The binder covered a stretch of strands and loops on the ATP synthase epsilon chain from unclassified Candidatus Omnitrophota, where nonpolar side chains lay beside lysine and arginine. It was a nanobody, numbered here sequentially along its chain, as is the target. No experiment stands behind the structures or outcomes below; all are model predictions.

Target: MSNFDLTVITPEGVIYDEKIDMVIVPGKEGGLGILSHHIPLISALKKGEIRIKKEEKRKKIEIEKGFMKVDKDGVEILIQTTVNSQQ

Starting nanobody: QVQLQESGGGLVQAGGSLRLSCAASGSFTINLYTDWDRQAPGKQRELVATILHDGSTNYADSVKGRFTISRDNAKNTVYLQMNSLKPEDTAVYYCNADFQDRGGNIGDYWGQGTQVTVSS

Predicted structure:
Amino acid sequence: MSNFDLTVITPEGVIYDEKIDMVIVPGKEGGLGILSHHIPLISALKKGEIRIKKEEKRKKIEIEKGFMKVDKDGVEILIQTTVNSQQ
Amino acid sequence: QVQLQESGGGLVQAGGSLRLSCAASGSFTINLYTDWDRQAPGKQRELVATILHDGSTNYADSVKGRFTISRDNAKNTVYLQMNSLKPEDTAVYYCNADFQDRGGNIGDYWGQGTQVTVSS
Repeated sequence: MSNFDLTVITPEGVIYDEKIDMVIVPGKEGGLGILSHHIPLISALKKGEIRIKKEEKRKKIEIEKGFMKVDKDGVEILIQTTVNSQQ
Repeated sequence: QVQLQESGGGLVQAGGSLRLSCAASGSFTINLYTDWDRQAPGKQRELVATILHDGSTNYADSVKGRFTISRDNAKNTVYLQMNSLKPEDTAVYYCNADFQDRGGNIGDYWGQGTQVTVSS
């Protein structure tokens, strides 16, 4: 199964940095899925969950808003703090 | 809620073919992805193939060139065409999918599985 690097970054630092199989994000125009070798893409993200698949493992990261950049080397997601850090 | 139902499993000789179906029903607006996973007795579940909403696909190395995942949006059904089957392909095959509802909420769903048995 082809994979790619995912980095999730907050103003406080990097909170996820691994090779993964697929990421689903709450794009401003609707949910978006990314696999390896996806064409370059830039997307604004709305409130929702980033959903990460790595083999049989699943992880979710709640976000208020953010920005995703996809290129040939992987995916970077910048988020405005996690929901839990707002308190 | 979404329900996934697999069908098309069975007993087949090595070298043969089967086509599995994963039919989705219920209330949803977008199928974000559908996976086929398989689990043989005593083994870990293994991701076999993925299709995204945009039609992009990915395959496990063990099935590349033999299996094809595809989707019929009119029937809300994802297929796994399995050709050149080997005894090592014997497993319960599950479909797994994320769906977005009208409120924008995303849920993860699993079917109950369909048995594929490949005899030598």

Each design added one or two replacements to the incumbent, the best nanobody up to that point, and was compared with it.

Y33→W + D35→V changed CDR1, where Y33 lay against target M22, I24 and K53, and D35 formed a salt bridge with that lysine. The design was predicted to bind far worse and had no reliable pose. Added bulk, lost charge or both could have been responsible.

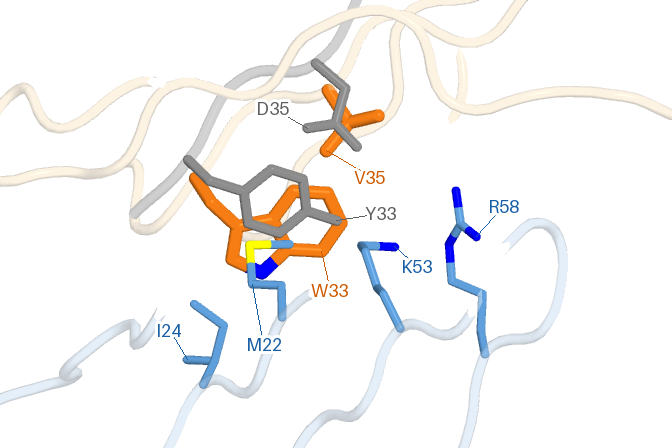
Y33→W + D35→V near target M22, I24, K53 and R58, with old side chains gray, new ones orange and target residues blue. In every panel, a dashed line is a polar contact in that particular model; a bond that most other predictions lack is treated as absent in the text.

D35→M + D108→Y replaced the same aspartate and one in CDR3 that grazed target R51. Predicted binding was about the same, and the incumbent stayed. M35 rested on target M22 and K53, while Y108 lay against target R58 and hydrogen-bonded to it. These contacts may have offset the lost salt bridge.

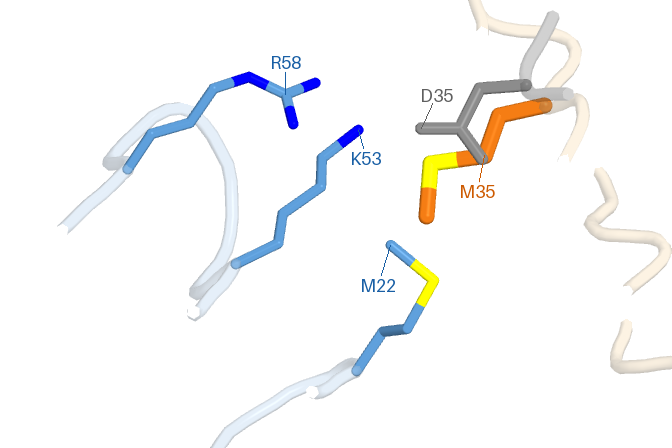
D35→M beside target M22, K53 and R58.

In L52→P + I106→V, the original CDR2 leucine sat on target M22, G33, I34 and L35, and the CDR3 isoleucine touched target R51 through both side chain and backbone. Much weaker binding was predicted, with no dependable placement. Both replacements reduced nonpolar surface, and proline may also have strained CDR2.

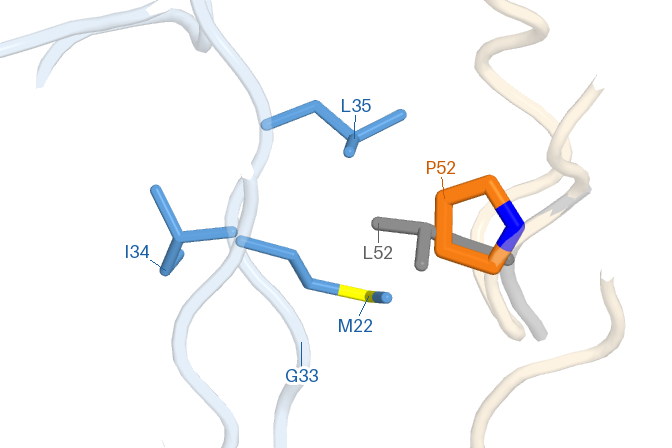
L52→P, laid onto the earlier pose, with target M22, G33, I34 and L35.

N58→V + Q100→Y altered two residues that hydrogen-bonded to target backbone: N58 in CDR2 at S2, where it also touched M1, and Q100 in CDR3 at G31. This pair was predicted to weaken binding greatly and left the pose uncertain. Valine's side chain cannot hydrogen-bond, and tyrosine may not have suited the glutamine's space.

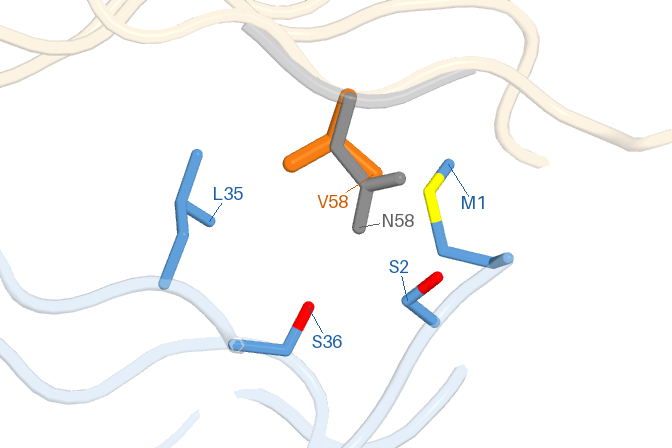
N58→V, laid onto the earlier pose, with target M1, S2, L35 and S36.

L52→G + N58→Y exchanged the leucine on the target's M22–L35 patch and the asparagine at its N-terminus. The design was predicted to bind worse. No pose was trustworthy, plausibly because glycine left the patch uncovered or tyrosine could not mimic the amide.

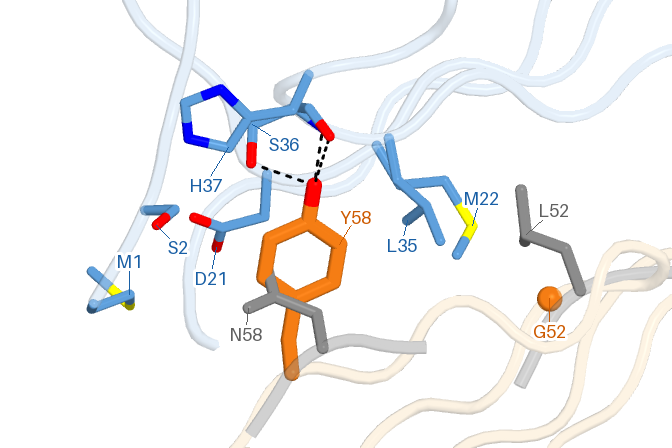
L52→G + N58→Y among target M1, S2, D21, M22 and L35 to H37.

D54→G removed a CDR2 side chain that only brushed target H38. Predicted binding hardly moved, and the incumbent was kept. G54 had no lasting contact, although binder Y33 gained a hydrogen bond to target K53. The aspartate apparently contributed little in this pose.

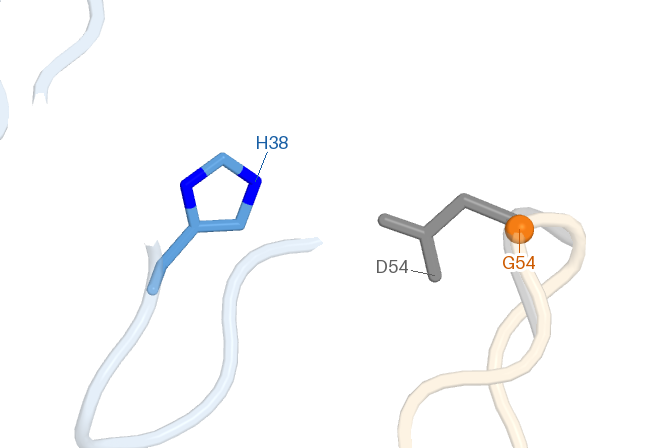
D54→G next to target H38.

D98→E + I106→W enlarged two CDR3 residues that met target R51, the aspartate through a salt bridge. The prediction was for far worse binding, without a credible pose. Since the charge was preserved, crowding around the arginine was a possible cause.

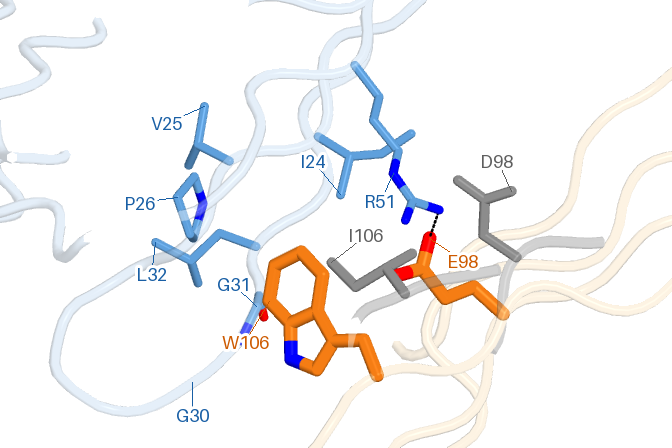
D98→E + I106→W near target I24 to P26, G30 to L32, and R51.

N58→S shortened the residue that touched target M1 and bonded to the backbone of S2. Alone, it was predicted to weaken binding, and the pose became unreliable. Serine is polar too, but probably lacked the reach for that bond.

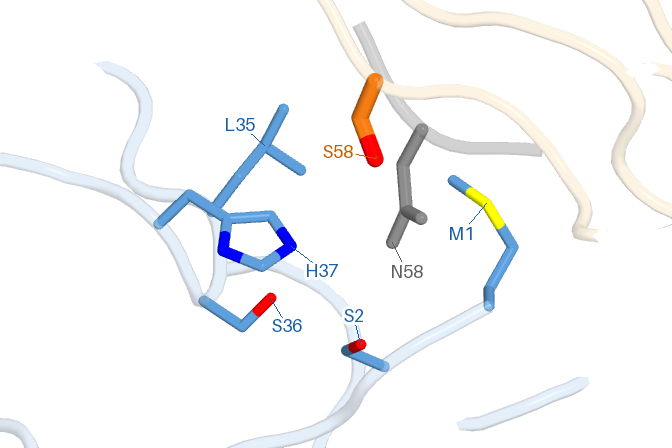
N58→S with target M1, S2, L35, S36 and H37.

L52→Q put an amide in place of the leucine covering target M22 and G33 to L35. This design was predicted to bind far worse and found no convincing placement. A polar group of similar size seemed a poor match for the nonpolar patch.

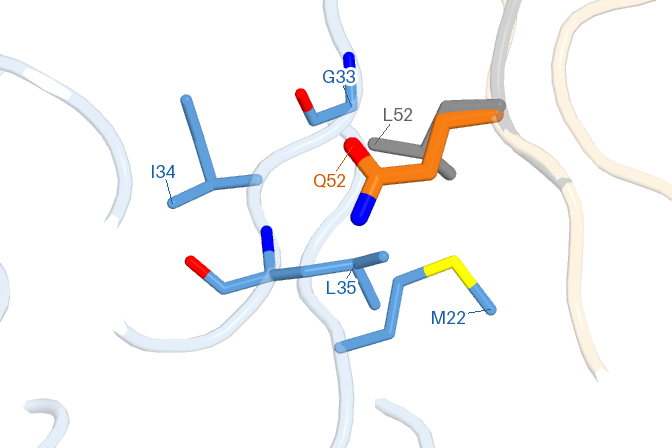
L52→Q, laid onto the earlier pose, over target M22, G33, I34 and L35.

Y33→R + N58→D introduced charges at the tyrosine on target M22, I24 and K53 and the asparagine at target M1 and S2. Binding was predicted to be much the same, so the incumbent remained. R33 still touched M22 and I24 but lay near the positive target K53 and R58. D58, shaped like asparagine, kept the bond to S2. New contacts, including a backbone hydrogen bond from binder Y59 to target M1, may have balanced any repulsion.

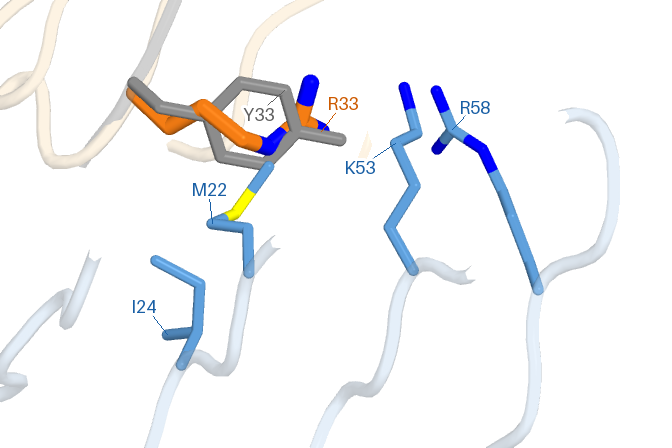
Y33→R amid target M22, I24, K53 and R58.

L52→Y + N96→Q enlarged the leucine on the M22–L35 patch and a CDR3 asparagine that hydrogen-bonded to target K53 and R58. The design was predicted to bind better and became the incumbent. In a shifted pose, Y52 lay on target M22, L35 and K53, Q96 bonded to R58, and binder D35 gained a salt bridge with that arginine. The ring may have covered the patch more broadly, but neither replacement was tried alone.

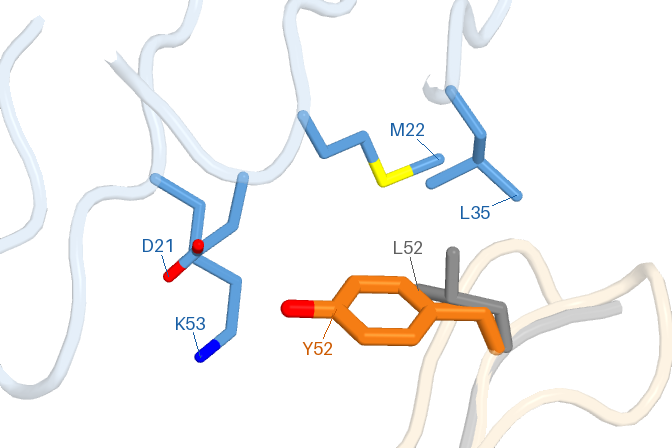
L52→Y with target D21, M22, L35 and K53, the old binder laid onto the new pose.

Y52→L + D54→L reverted that tyrosine and replaced the aspartate, which now touched target L35. Weaker binding was predicted. The pose moved again: L52 kept only L35, L54 had no stable partner, and binder D35 lost target R58. This suggested that the ring helped hold the new pose, though the second replacement clouded the comparison.

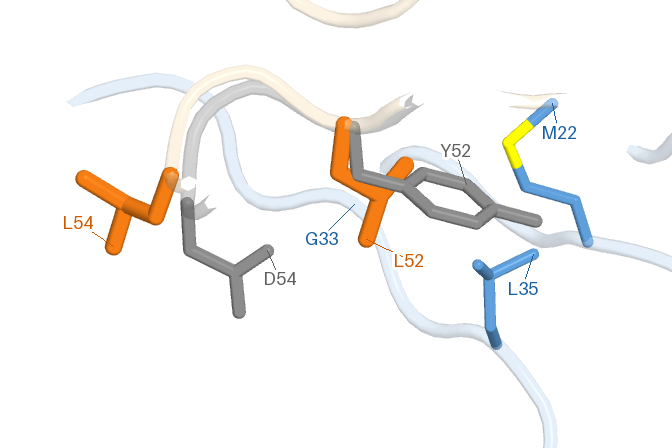
Y52→L + D54→L near target M22, G33 and L35, the old binder laid onto the new pose.

Y33→W + D35→E enlarged the tyrosine on target M22, I24 and K53 and the aspartate now bridging target K53 and R58. The pair was predicted to bind far worse, with no reliable pose. Keeping the negative charge was not enough, perhaps because space here was tight.

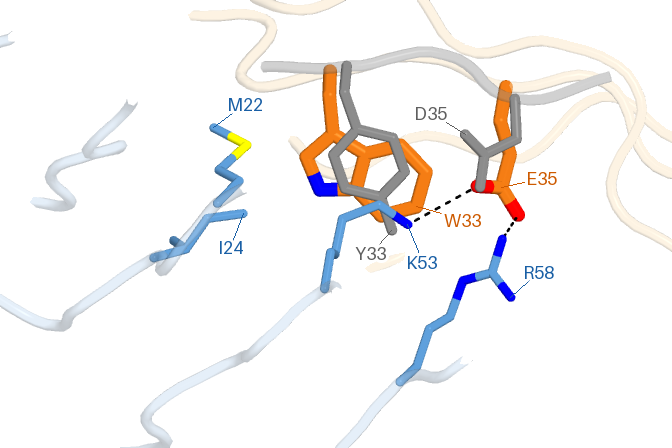
Y33→W + D35→E facing target M22, I24, K53 and R58.

D35→M + G104→Y replaced that bridging aspartate and a CDR3 glycine whose backbone bonded to the backbone of target G31. Predicted binding fell sharply, and the pose was in doubt. Methionine had been tolerated earlier, so either the aspartate mattered more in this pose or the loop needed glycine's flexibility.

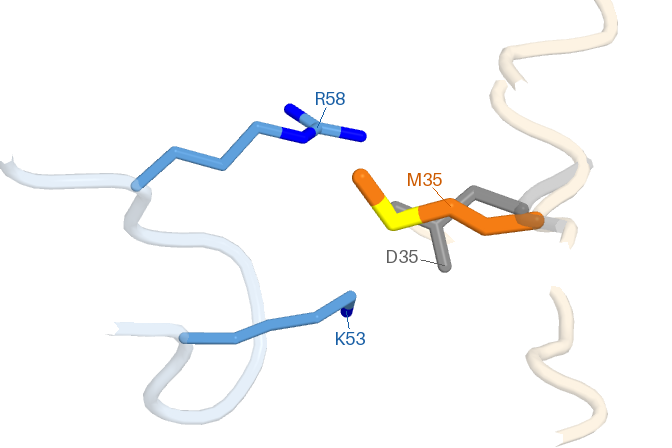
D35→M, laid onto the earlier pose, with target K53 and R58.

G107→S added a small side chain at a CDR3 position that scarcely reached target R51. It was predicted to strengthen binding and was carried forward. S107 remained just as marginal, while binder N58 gained contact and a backbone hydrogen bond with target E55, and binder I106 no longer rested on R51. Local contacts did not explain the improvement.

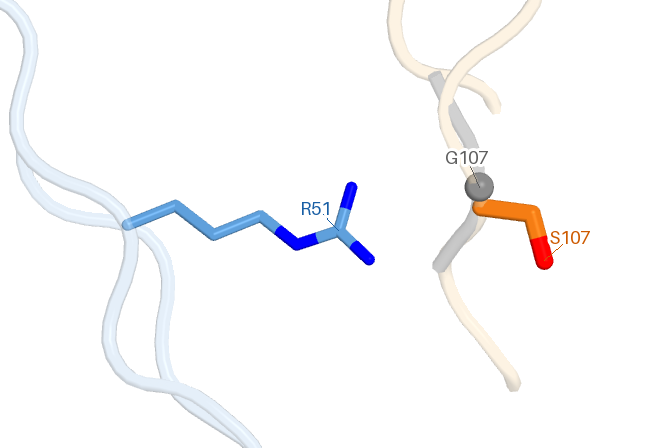
G107→S near target R51.

Y52→Q + S107→Y changed the ring lying on target D21, M22, L35 and K53 and the serine at the edge of target R51. The design was predicted to bind far worse and lacked a dependable pose. Glutamine had already fared badly at 52, though bulk at 107 may have contributed.

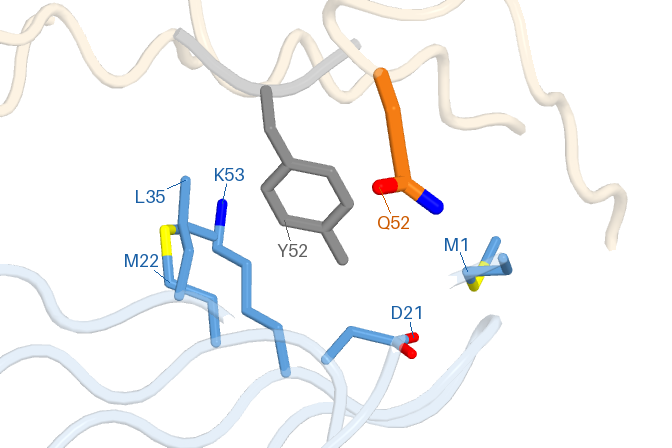
Y52→Q with target M1, D21, M22, L35 and K53.

T50→F + H53→R changed a CDR2 threonine that hydrogen-bonded to target K53 and a histidine with no persistent contact. The design was predicted to bind better and took over as incumbent. The pose shifted, with F50 spread across target M1, D21, M22 and L35, while binder R53 still had no steady partner. Binder L32 left target M22 and I24, and binder D35 lost target K53. Wider nonpolar packing by phenylalanine was the likelier explanation, but was not isolated.

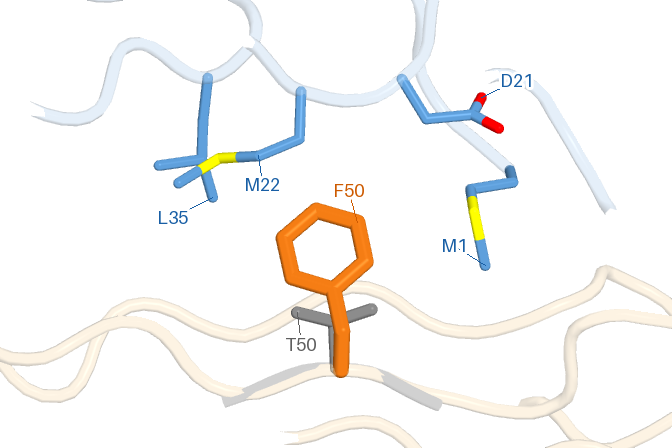
T50→F over target M1, D21, M22 and L35, the old binder laid onto the new pose.

The best design overall carried T50→F + L52→Y + H53→R + N96→Q + G107→S. It was predicted to bind far better than the starting nanobody, with a confidently modelled interface.

Final nanobody: QVQLQESGGGLVQAGGSLRLSCAASGSFTINLYTDWDRQAPGKQRELVAFIYRDGSTNYADSVKGRFTISRDNAKNTVYLQMNSLKPEDTAVYYCQADFQDRGGNISDYWGQGTQVTVSS

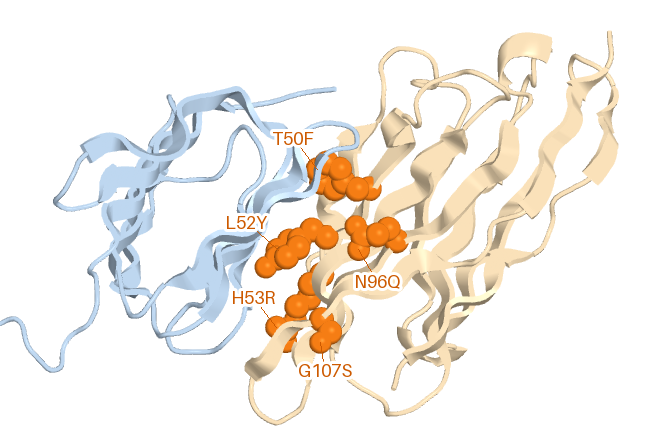
The final complex, with the target pale blue, the binder pale orange and side chains that differ from the start as orange spheres.

For this target, the predictions favored large nonpolar or aromatic side chains over M22, I24 and L35, supplied by binder Y33, F50 and Y52. The target's basic residues were met by acids and an amide: binder D35 and framework D37 paired with R58, D98 with R51 and K53, and D108 with R51 and K60, while Q96 hydrogen-bonded to K53 and R58. Target backbone offered further anchors, at S2 for an asparagine-shaped side chain at binder 58, and at G31 for Q100.

On the binder, the predictions argued most directly against glutamine at 52 and serine at 58. Proline or glycine at 52, tryptophan at 33, and changes at 98, 100, 104 or 106 also warranted caution, although these appeared only in paired replacements.